Mutating a nanobody against alpha-ribazole phosphatase

The target was alpha-ribazole phosphatase from an Armatimonadota bacterium.

Target sequence: MVTRLFLVRHGETEWNAAHRIQGQTDVPLNEQGLRQASAVAAYLAAESLTAVYASNLSRARQTAEAIAAVHGLPVHLAPELREVDFGEWEGLDEAAIAARFPEEYRLWREDSLRHRPPGGETIAALRARAAQVYDRVVAAHAGETVALVGHGGSIRALVLHAIGLPLEAYSRLRMRNAAVSLVEIGDRGPVLARFNHTCFLEE

Starting nanobody, numbered sequentially along the chain: QVQLQESGGGLVQPGGSLRLSCAASGFTFSTAGLRWYRQAPGEEREFVAFIHAKGGKTNYADSVKGRFTISRDNGKNTLYLQMNSLKPEDTAVYFCVAQLEGFDPSWGQGTQVTVSS

Predicted complex (target, then binder):
């Protein structure tokens, strides 16, 4: 009996292209992001998906809708899959953050696990809510294949939880737009069988 | 209020057949994805089969492919599991499961299937 979780980061947005912090600000997919969502859907078309979950933010929901449509499934919205709340940094690029919040930015750059953006959340809080979603999905879908669509931060938090990595590993994981990762949960416990896979996008 | 009531279980010899039914009420049956799960004594619950709301697309656990058939009758609000070529390993309580919105699927009470010579 193997439970399979496909973990998908949403496609590109205009703020990704402009290097602006998005957090929980509701930015939709751009044209490239829509193409990426279609490519992810095609990549997963051969999988026997029985459920699709997504962050309620438009960029994640739109990516999930493309996947779900191929499988004839609804999208189950899970606000707990939202990106890190970046608070007052949302909408800003790095230069603007450094200029407007020099001390907070310096501290966060030195140790983003100990410090949070002004008005935002810690990475520990992100992992706690991501873990709740992961555990509930695994319990509800034992032996099934399910997709979870989220963000760079929330997908990394799911990976940390799934394979028991310490929070300090968060910054050592890379997550590209539209990347697909796979966690398989079998008799030997959870395995990260695929991580940050984007080969299907380069066509 | 969601209600799921399984029936059709019983004792059968290896190689035999059973048809399970699940009568459903309290939700819009035609729009729900529906599942069968089973639980053998001392074991975790195990996925058996899934049927989509639209188009009747189905998915099966590898252990039952080719032997079990899931189907639905939206006119009768009933989910079925036709079980053929039954083996002792199929002995379990079989549950009807409906997932509507959110994470919390609704479970029936279960029906016992015993495959024994």
């Amino acid at each position: 009996m193997v439970t399979r979780l496909f973990l998908v980061r949403h496609g590109e947005t205009e703020w990704n292209a402009a290097h602006r912090i998005q957090g929980q600000t509701d930015v939709p997919l751009n044209e490239q992001g829509l193409r990426q969502a279609s490519a992810v859907a095609a990549y997963l078309a051969a999988e026997s998906l029985t459920a699709v979950y997504a962050s309620n933010l438009s960029r994640a929901r739109q990516t999930a809708e493309a996947i779900a449509a191929v499988h004839g499934l609804p999208v189950h919205l899970a606000p707990e899959l939202r990106e890190v709340d970046f608070g007052e940094w949302e909408g800003l690029d790095e230069a603007a953050i450094a200029a407007r919040f020099p001390e907070e930015y310096r501290l966060w750059r030195e140790d983003s696990l100990r410090h949070r953006p002004p008005g935002g959340e810690t990475i520990a809080a992100l992992r706690a809510r991501a873990a709740q979603v992961y555990d509930r999905v695994v319990a509800a879908h034992a032996g099934e294949t399910v997709a979870l669509v989220g963000h760079g931060g929330s997908i990394r938090a799911l990976v940390l939880h799934a394979i028991g990595l310490p929070l300090e590993a968060y910054s050592r994981l890379r997550m590209r737009n539209a990347a697909v990762s796979l966690v398989e949960i079998g008799d030997r416990g959870p395995v990260l069988a695929r991580f940050n896979h984007t080969c299907f996008l380069e066509e | 209020q969601v209600q799921l009531q399984e029936s059709g279980g019983g004792l059968v010899q290896p190689g035999g057949s059973l048809r399970l039914s699940c009568a459903a009420s309290g939700f819009t049956f035609s729009t729900a994805g529906l599942r069968w799960y089973r639980q053998a004594p001392g074991e975790e619950r195990e996925f058996v089969a899934f049927i989509h709301a639209k188009g009747g697309k189905t998915n099966y656990a590898d252990s039952v492919k080719g032997r079990f058939t899931i189907s639905r009758d939206n006119g009768k609000n009933t989910l079925y599991l036709q079980m053929n070529s039954l083996k002792p390993e199929d002995t379990a309580v079989y549950f009807c499961v409906a997932q509507l919105e959110g994470f919390d699927p609704s479970w029936g009470q279960g029906t016992q299937v015993t495959v024994s010579s």

All structures and binding outcomes described here were computed, and none was measured.

The first mutant carried Asn59→Gly in the binder's CDR2, where asparagine hydrogen-bonded to target Ser48 and rested against Thr50. Its predicted hold on the target was much weaker than that of the starting design, which served as the reference. No reliable binding pose emerged. Glycine has no side chain and loosens the backbone, either of which may have unsettled this edge of the interface.

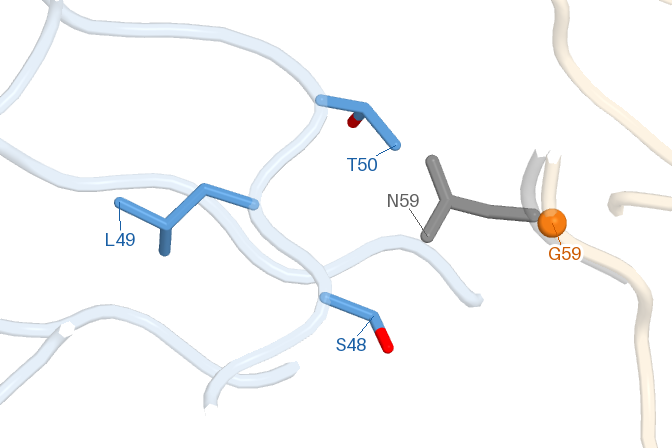
Asn59→Gly overlaid on the reference pose near target Ser48, Leu49 and Thr50, with the old side chain gray, the new residue orange and target residues blue. In every panel, a dashed line is a polar contact in that particular model; a bond that most other predictions lack is treated as absent in the text.

Phe50→Tyr/Phe103→Glu changed two of the binder's aromatic residues. Phe50 in CDR2 lay against target Thr50 and Leu73, while Phe103 in CDR3 nestled among target Tyr53, Ala78, Val133, Arg136 and Val137. The pair made the modelled binder far less sticky, and its placement was uncertain. Both mutations brought polar groups to largely nonpolar contacts, but this mutant could not apportion the loss between them.

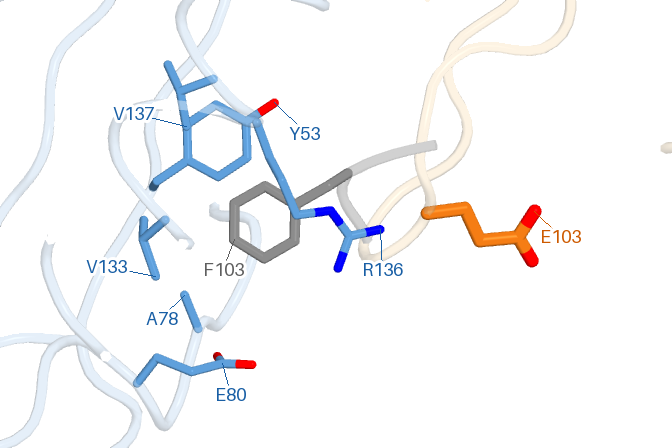
Phe103→Glu overlaid on the reference pose among target Tyr53, Ala78, Val133, Arg136 and Val137.

Asn59→Tyr replaced the binder's small amide beside target Ser48 and Thr50 with a large ring. Predicted affinity fell relative to the reference, though less steeply than with glycine. Again there was no dependable pose. Tyrosine can form hydrogen bonds, but it may have been too bulky for the site.

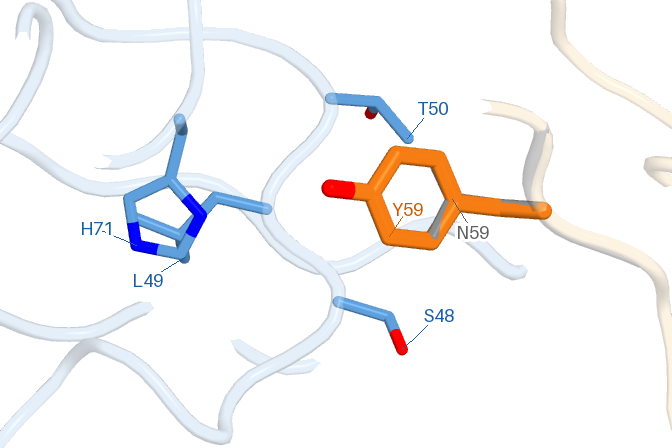
Asn59→Tyr overlaid on the reference pose near target Ser48, Thr50 and His71.

Arg35→His altered a CDR1 residue that hydrogen-bonded to the backbone of target Thr50 and lay along target Glu144, forming a salt bridge with it. There was reason to expect much weaker binding, and the mutant could not be placed with confidence. Histidine is shorter than arginine and mostly uncharged at neutral pH, so it probably could neither span both partners nor complement the glutamate.

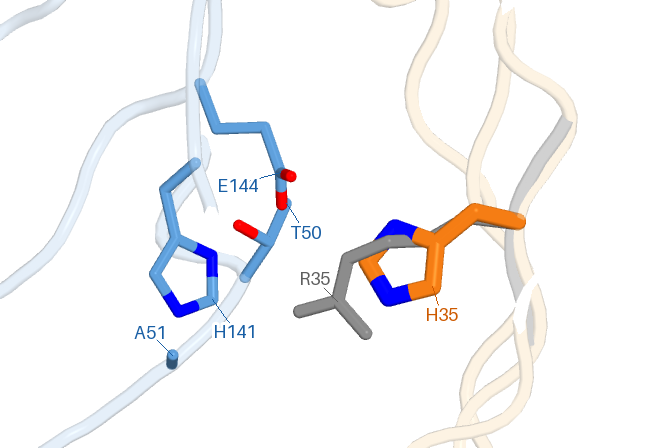
Arg35→His overlaid on the reference pose near target Thr50, His141 and Glu144.

Pro105→Val changed a CDR3 residue that sat against Ala140 on a target helix. The binder's computed hold was much stronger, and this mutant became the reference. Valine only grazed Ala140, but the backbone of binder Gly102 gained a hydrogen bond to target His76. The benefit therefore seemed indirect: removing proline's backbone constraint may have let CDR3 settle into a better shape.

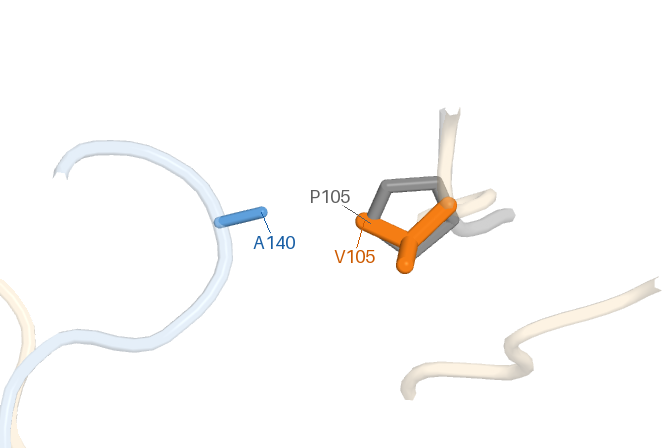
Pro105→Val beside target Ala140.

Phe103→Glu was next made alone on the Val105 reference, removing the binder's ring from among target Tyr53, Ala78, Val133, Arg136 and Val137. It rendered the binder far less sticky in the prediction. Glutamate formed a salt bridge with target Arg136 but kept none of the packing. A new charge pair evidently did not repay the loss of a well-buried hydrophobic group.

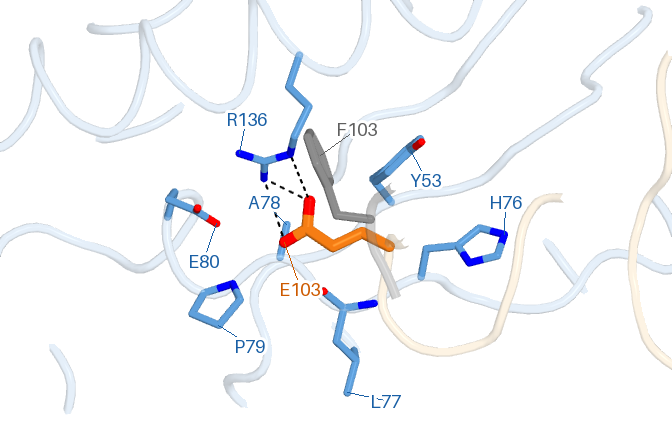
Phe103→Glu near target Tyr53, Ala78, Glu80 and Arg136.

Arg35→His was then repeated with Val105 present, again replacing the binder's link to the target Thr50 backbone and Glu144. Predicted affinity dropped sharply, and no trustworthy pose was found. The altered CDR3 apparently had not reduced the binder's dependence on this arginine.

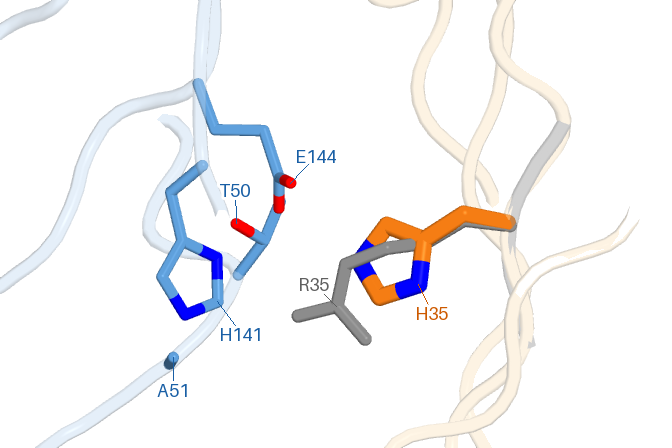
Arg35→His overlaid on the reference pose beside target Thr50, Ala51, His141 and Glu144.

Phe103→His exchanged the binder's ring in the patch around target Tyr53 and Val133 for a smaller, polar one. Binding was expected to be much weaker, and the pose was uncertain. Histidine's nitrogens are costly to bury without hydrogen-bond partners, which suggested that the patch rewarded hydrophobicity more than ring shape.

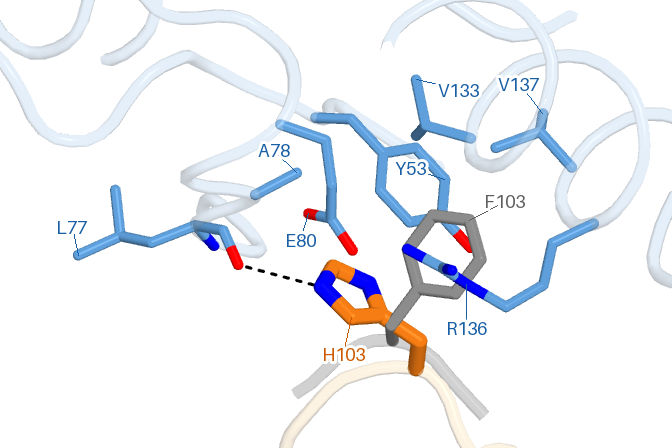
Phe103→His among target Tyr53, Ala78, Val133, Arg136 and Val137.

Phe50→Ser/Leu100→Ile combined a CDR2 mutation, at the ring covering target Thr50 and Leu73, with a CDR3 mutation at a leucine that only brushed target His76. The predicted hold was weaker than the reference's. In the binder, Ser50 made just a glancing contact with target Thr50, Ile100 brushed His76 as before, and framework Tyr37 lost a hydrogen bond to the target Ala140 backbone. The missing ring was a plausible cause, although the pair alone could not establish that.

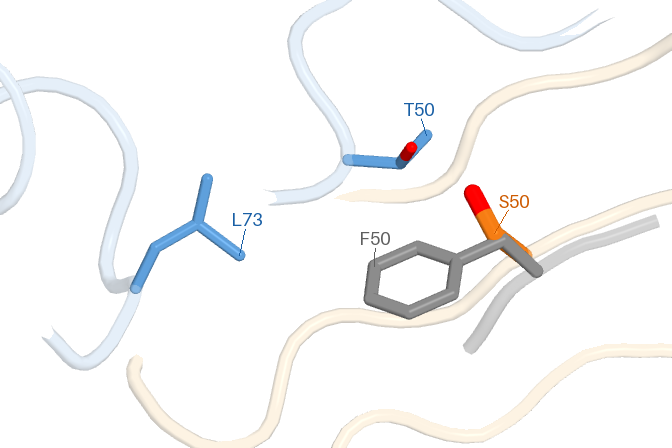
Phe50→Ser near target Thr50 and Leu73.

Phe50→Ser by itself took the same binder ring away from target Thr50 and Leu73 while retaining Leu100. The modelled binder became far less sticky. Serine scarcely reached Thr50, and a new hydrogen bond from binder His52 to the target Leu49 backbone did not compensate. Losing the ring was thus sufficient, probably because it left Leu73 less well covered. The contacts did not explain why the loss had been milder with Ile100.

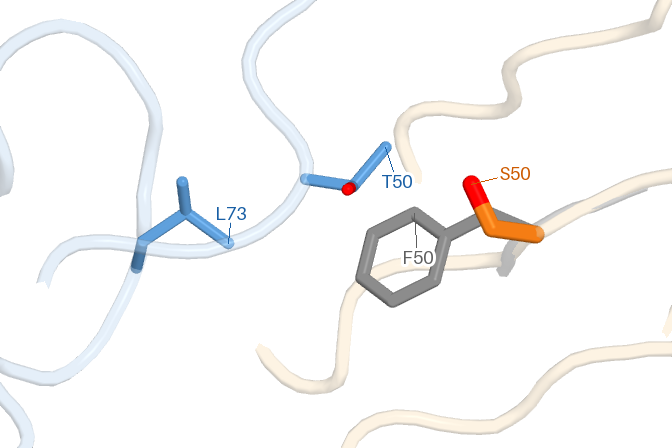
The single mutation Phe50→Ser beside target Thr50 and Leu73.

Phe103→Met put a flexible, sulfur-containing chain in place of the binder's ring among target Tyr53, Ala78, Val133, Arg136 and Val137. Predicted affinity rose, and the Met103/Val105 design became the reference. Methionine kept all that packing except the contact with Val137, and its backbone hydrogen-bonded to Arg136. Elsewhere in the binder, Leu100 gained a backbone hydrogen bond to target His76, Val105 settled against target Ala140, and His52 switched its hydrogen bond from the backbone of target His71 to that of Gly72. Unlike glutamate and histidine, methionine is hydrophobic, and its flexibility may have let the loop seat more closely.

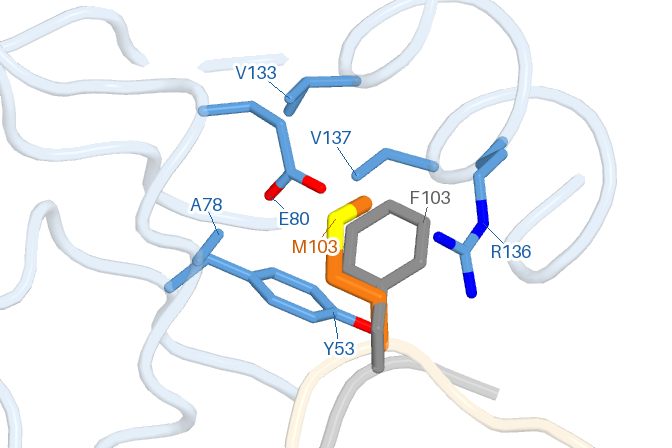
Phe103→Met among target Tyr53, Ala78, Val133, Arg136 and Val137.

Leu100→Gly removed the side chain of a CDR3 residue whose backbone now hydrogen-bonded to target His76. There was reason to expect weaker binding. The hydrogen bond survived, so the contacts offered no direct explanation. Glycine may have made the loop floppier and more costly to order on binding.

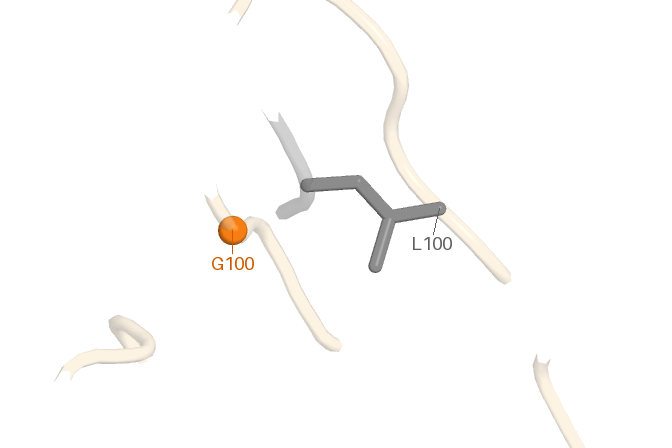
Leu100→Gly, with no target residue close enough to be drawn.

Arg35→Ser/Asp104→Trp replaced two charged binder residues. Arg35 engaged target Glu144 and the Thr50 backbone, and Asp104 in CDR3 formed a salt bridge with target Arg136. The computed hold was much weaker, with no convincing pose. Neither new residue could form a salt bridge. The histidine mutants had already shown that position 35 was sensitive, so the separate effect of Trp104 remained unknown.

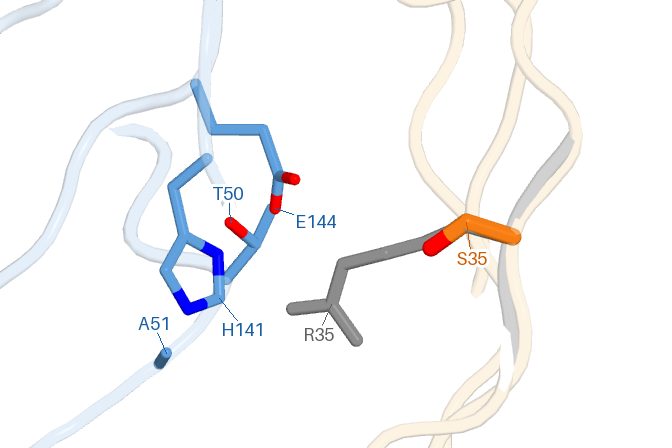
Arg35→Ser overlaid on the reference pose near target Thr50, His141 and Glu144.

Phe50→Ile/Gln99→His changed the binder's ring over target Thr50 and Leu73, along with a CDR3 glutamine that hydrogen-bonded to target Tyr53 and leaned on His76. The pair made the binder less sticky in the model. Ile50 kept only Thr50, and His99 lay against target His141 instead of the glutamine's partners. Binder His52 lost its hydrogen bond to target Gly72, Asp104 its salt bridge to Arg136, and Val105 its packing on Ala140. These scattered losses suggested a shifted fit, attributable to neither mutation alone.

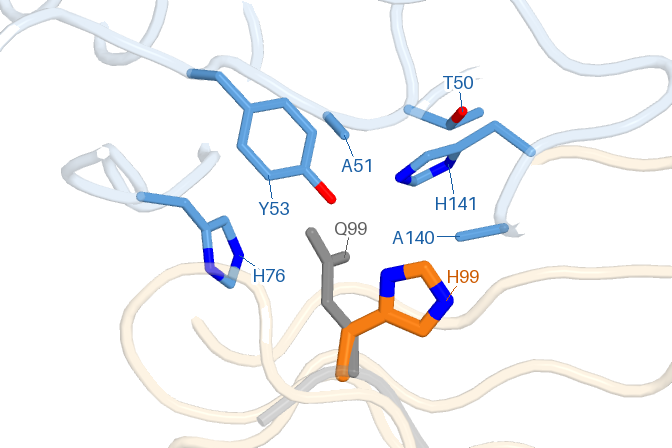
Gln99→His near target Tyr53, His76 and His141.

Asn59→Ser shortened a binder residue that, in the current reference, rested on target Thr50 and no longer hydrogen-bonded to Ser48. Predicted affinity stayed about level, and the reference kept asparagine. Serine touched both target residues lightly. Taken with glycine and tyrosine, this suggested that a small polar side chain suited the site, although those two had been tested in the starting design.

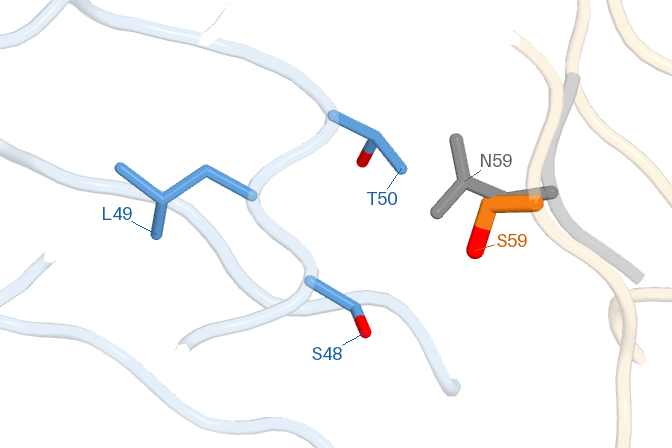
Asn59→Ser near target Ser48, Leu49 and Thr50.

Gly55→Arg/Gln99→Leu added a side chain at a CDR2 position with no lasting target contact and replaced the binder glutamine that engaged target Tyr53 and His76. Binding was expected to be stronger, and this mutant became the reference. Arg55 only skimmed target Ala69 and Gly72, while Leu99 gave up the hydrogen bond and packed against both Tyr53 and His76. Binder His52 returned its hydrogen bond from target Gly72 to the His71 backbone, and Val105 lost its packing on target Ala140. Leucine's nonpolar contact with two rings was a plausible source of the gain, but neither mutation was tested alone.

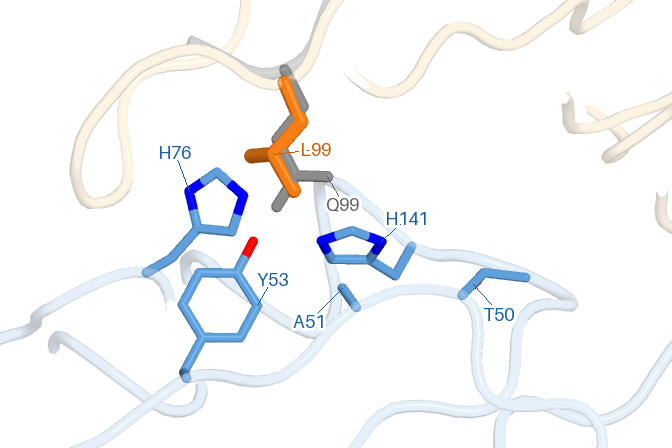
Gln99→Leu near target Tyr53, His76 and His141.

The best design overall carried Gly55→Arg/Gln99→Leu/Phe103→Met/Pro105→Val. It was predicted to bind much more strongly than the starting nanobody, with a confidently modelled interface.

Final sequence: QVQLQESGGGLVQPGGSLRLSCAASGFTFSTAGLRWYRQAPGEEREFVAFIHAKRGKTNYADSVKGRFTISRDNGKNTLYLQMNSLKPEDTAVYFCVALLEGMDVSWGQGTQVTVSS

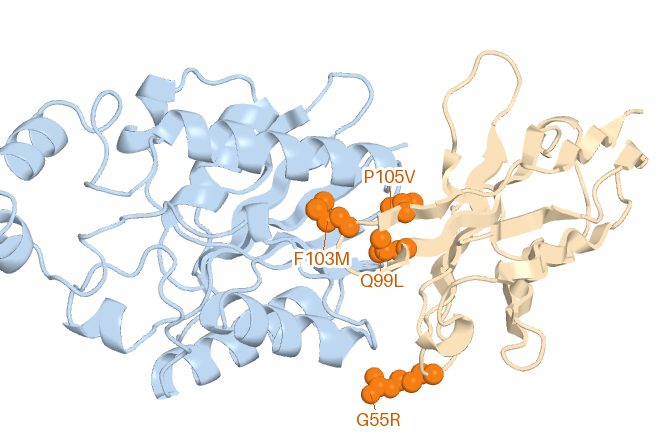
The whole final complex, with the target pale blue, the binder pale orange and the side chains that differ from the start shown as orange spheres.

Against this target, the predictions favored a binder with a long, positively charged Arg35 reaching target Glu144 and the Thr50 backbone, and a large nonpolar Phe50 covering target Thr50 and Leu73. They favored a hydrophobic residue at binder position 103, methionine above phenylalanine, in the patch formed by target Tyr53, Ala78, Val133 and Arg136. Binder position 59 did best with a small polar side chain. Several other binder contacts persisted without being tested individually: framework Tyr37 and Phe47 along target Ala142 to Glu144, His52 at target His71 and Leu73, and Asp104 paired with target Arg136.

The predictions also favored a CDR3 able to offer backbone hydrogen bonds to target His76 and Arg136, with valine rather than proline at 105. Leu99, against target Tyr53 and His76, was supported only in combination with Arg55. The binder changes they disfavored were shortening Arg35, shrinking Phe50, putting a polar or charged group at 103, placing a bulky ring at 59, and introducing glycine at 59 or 100.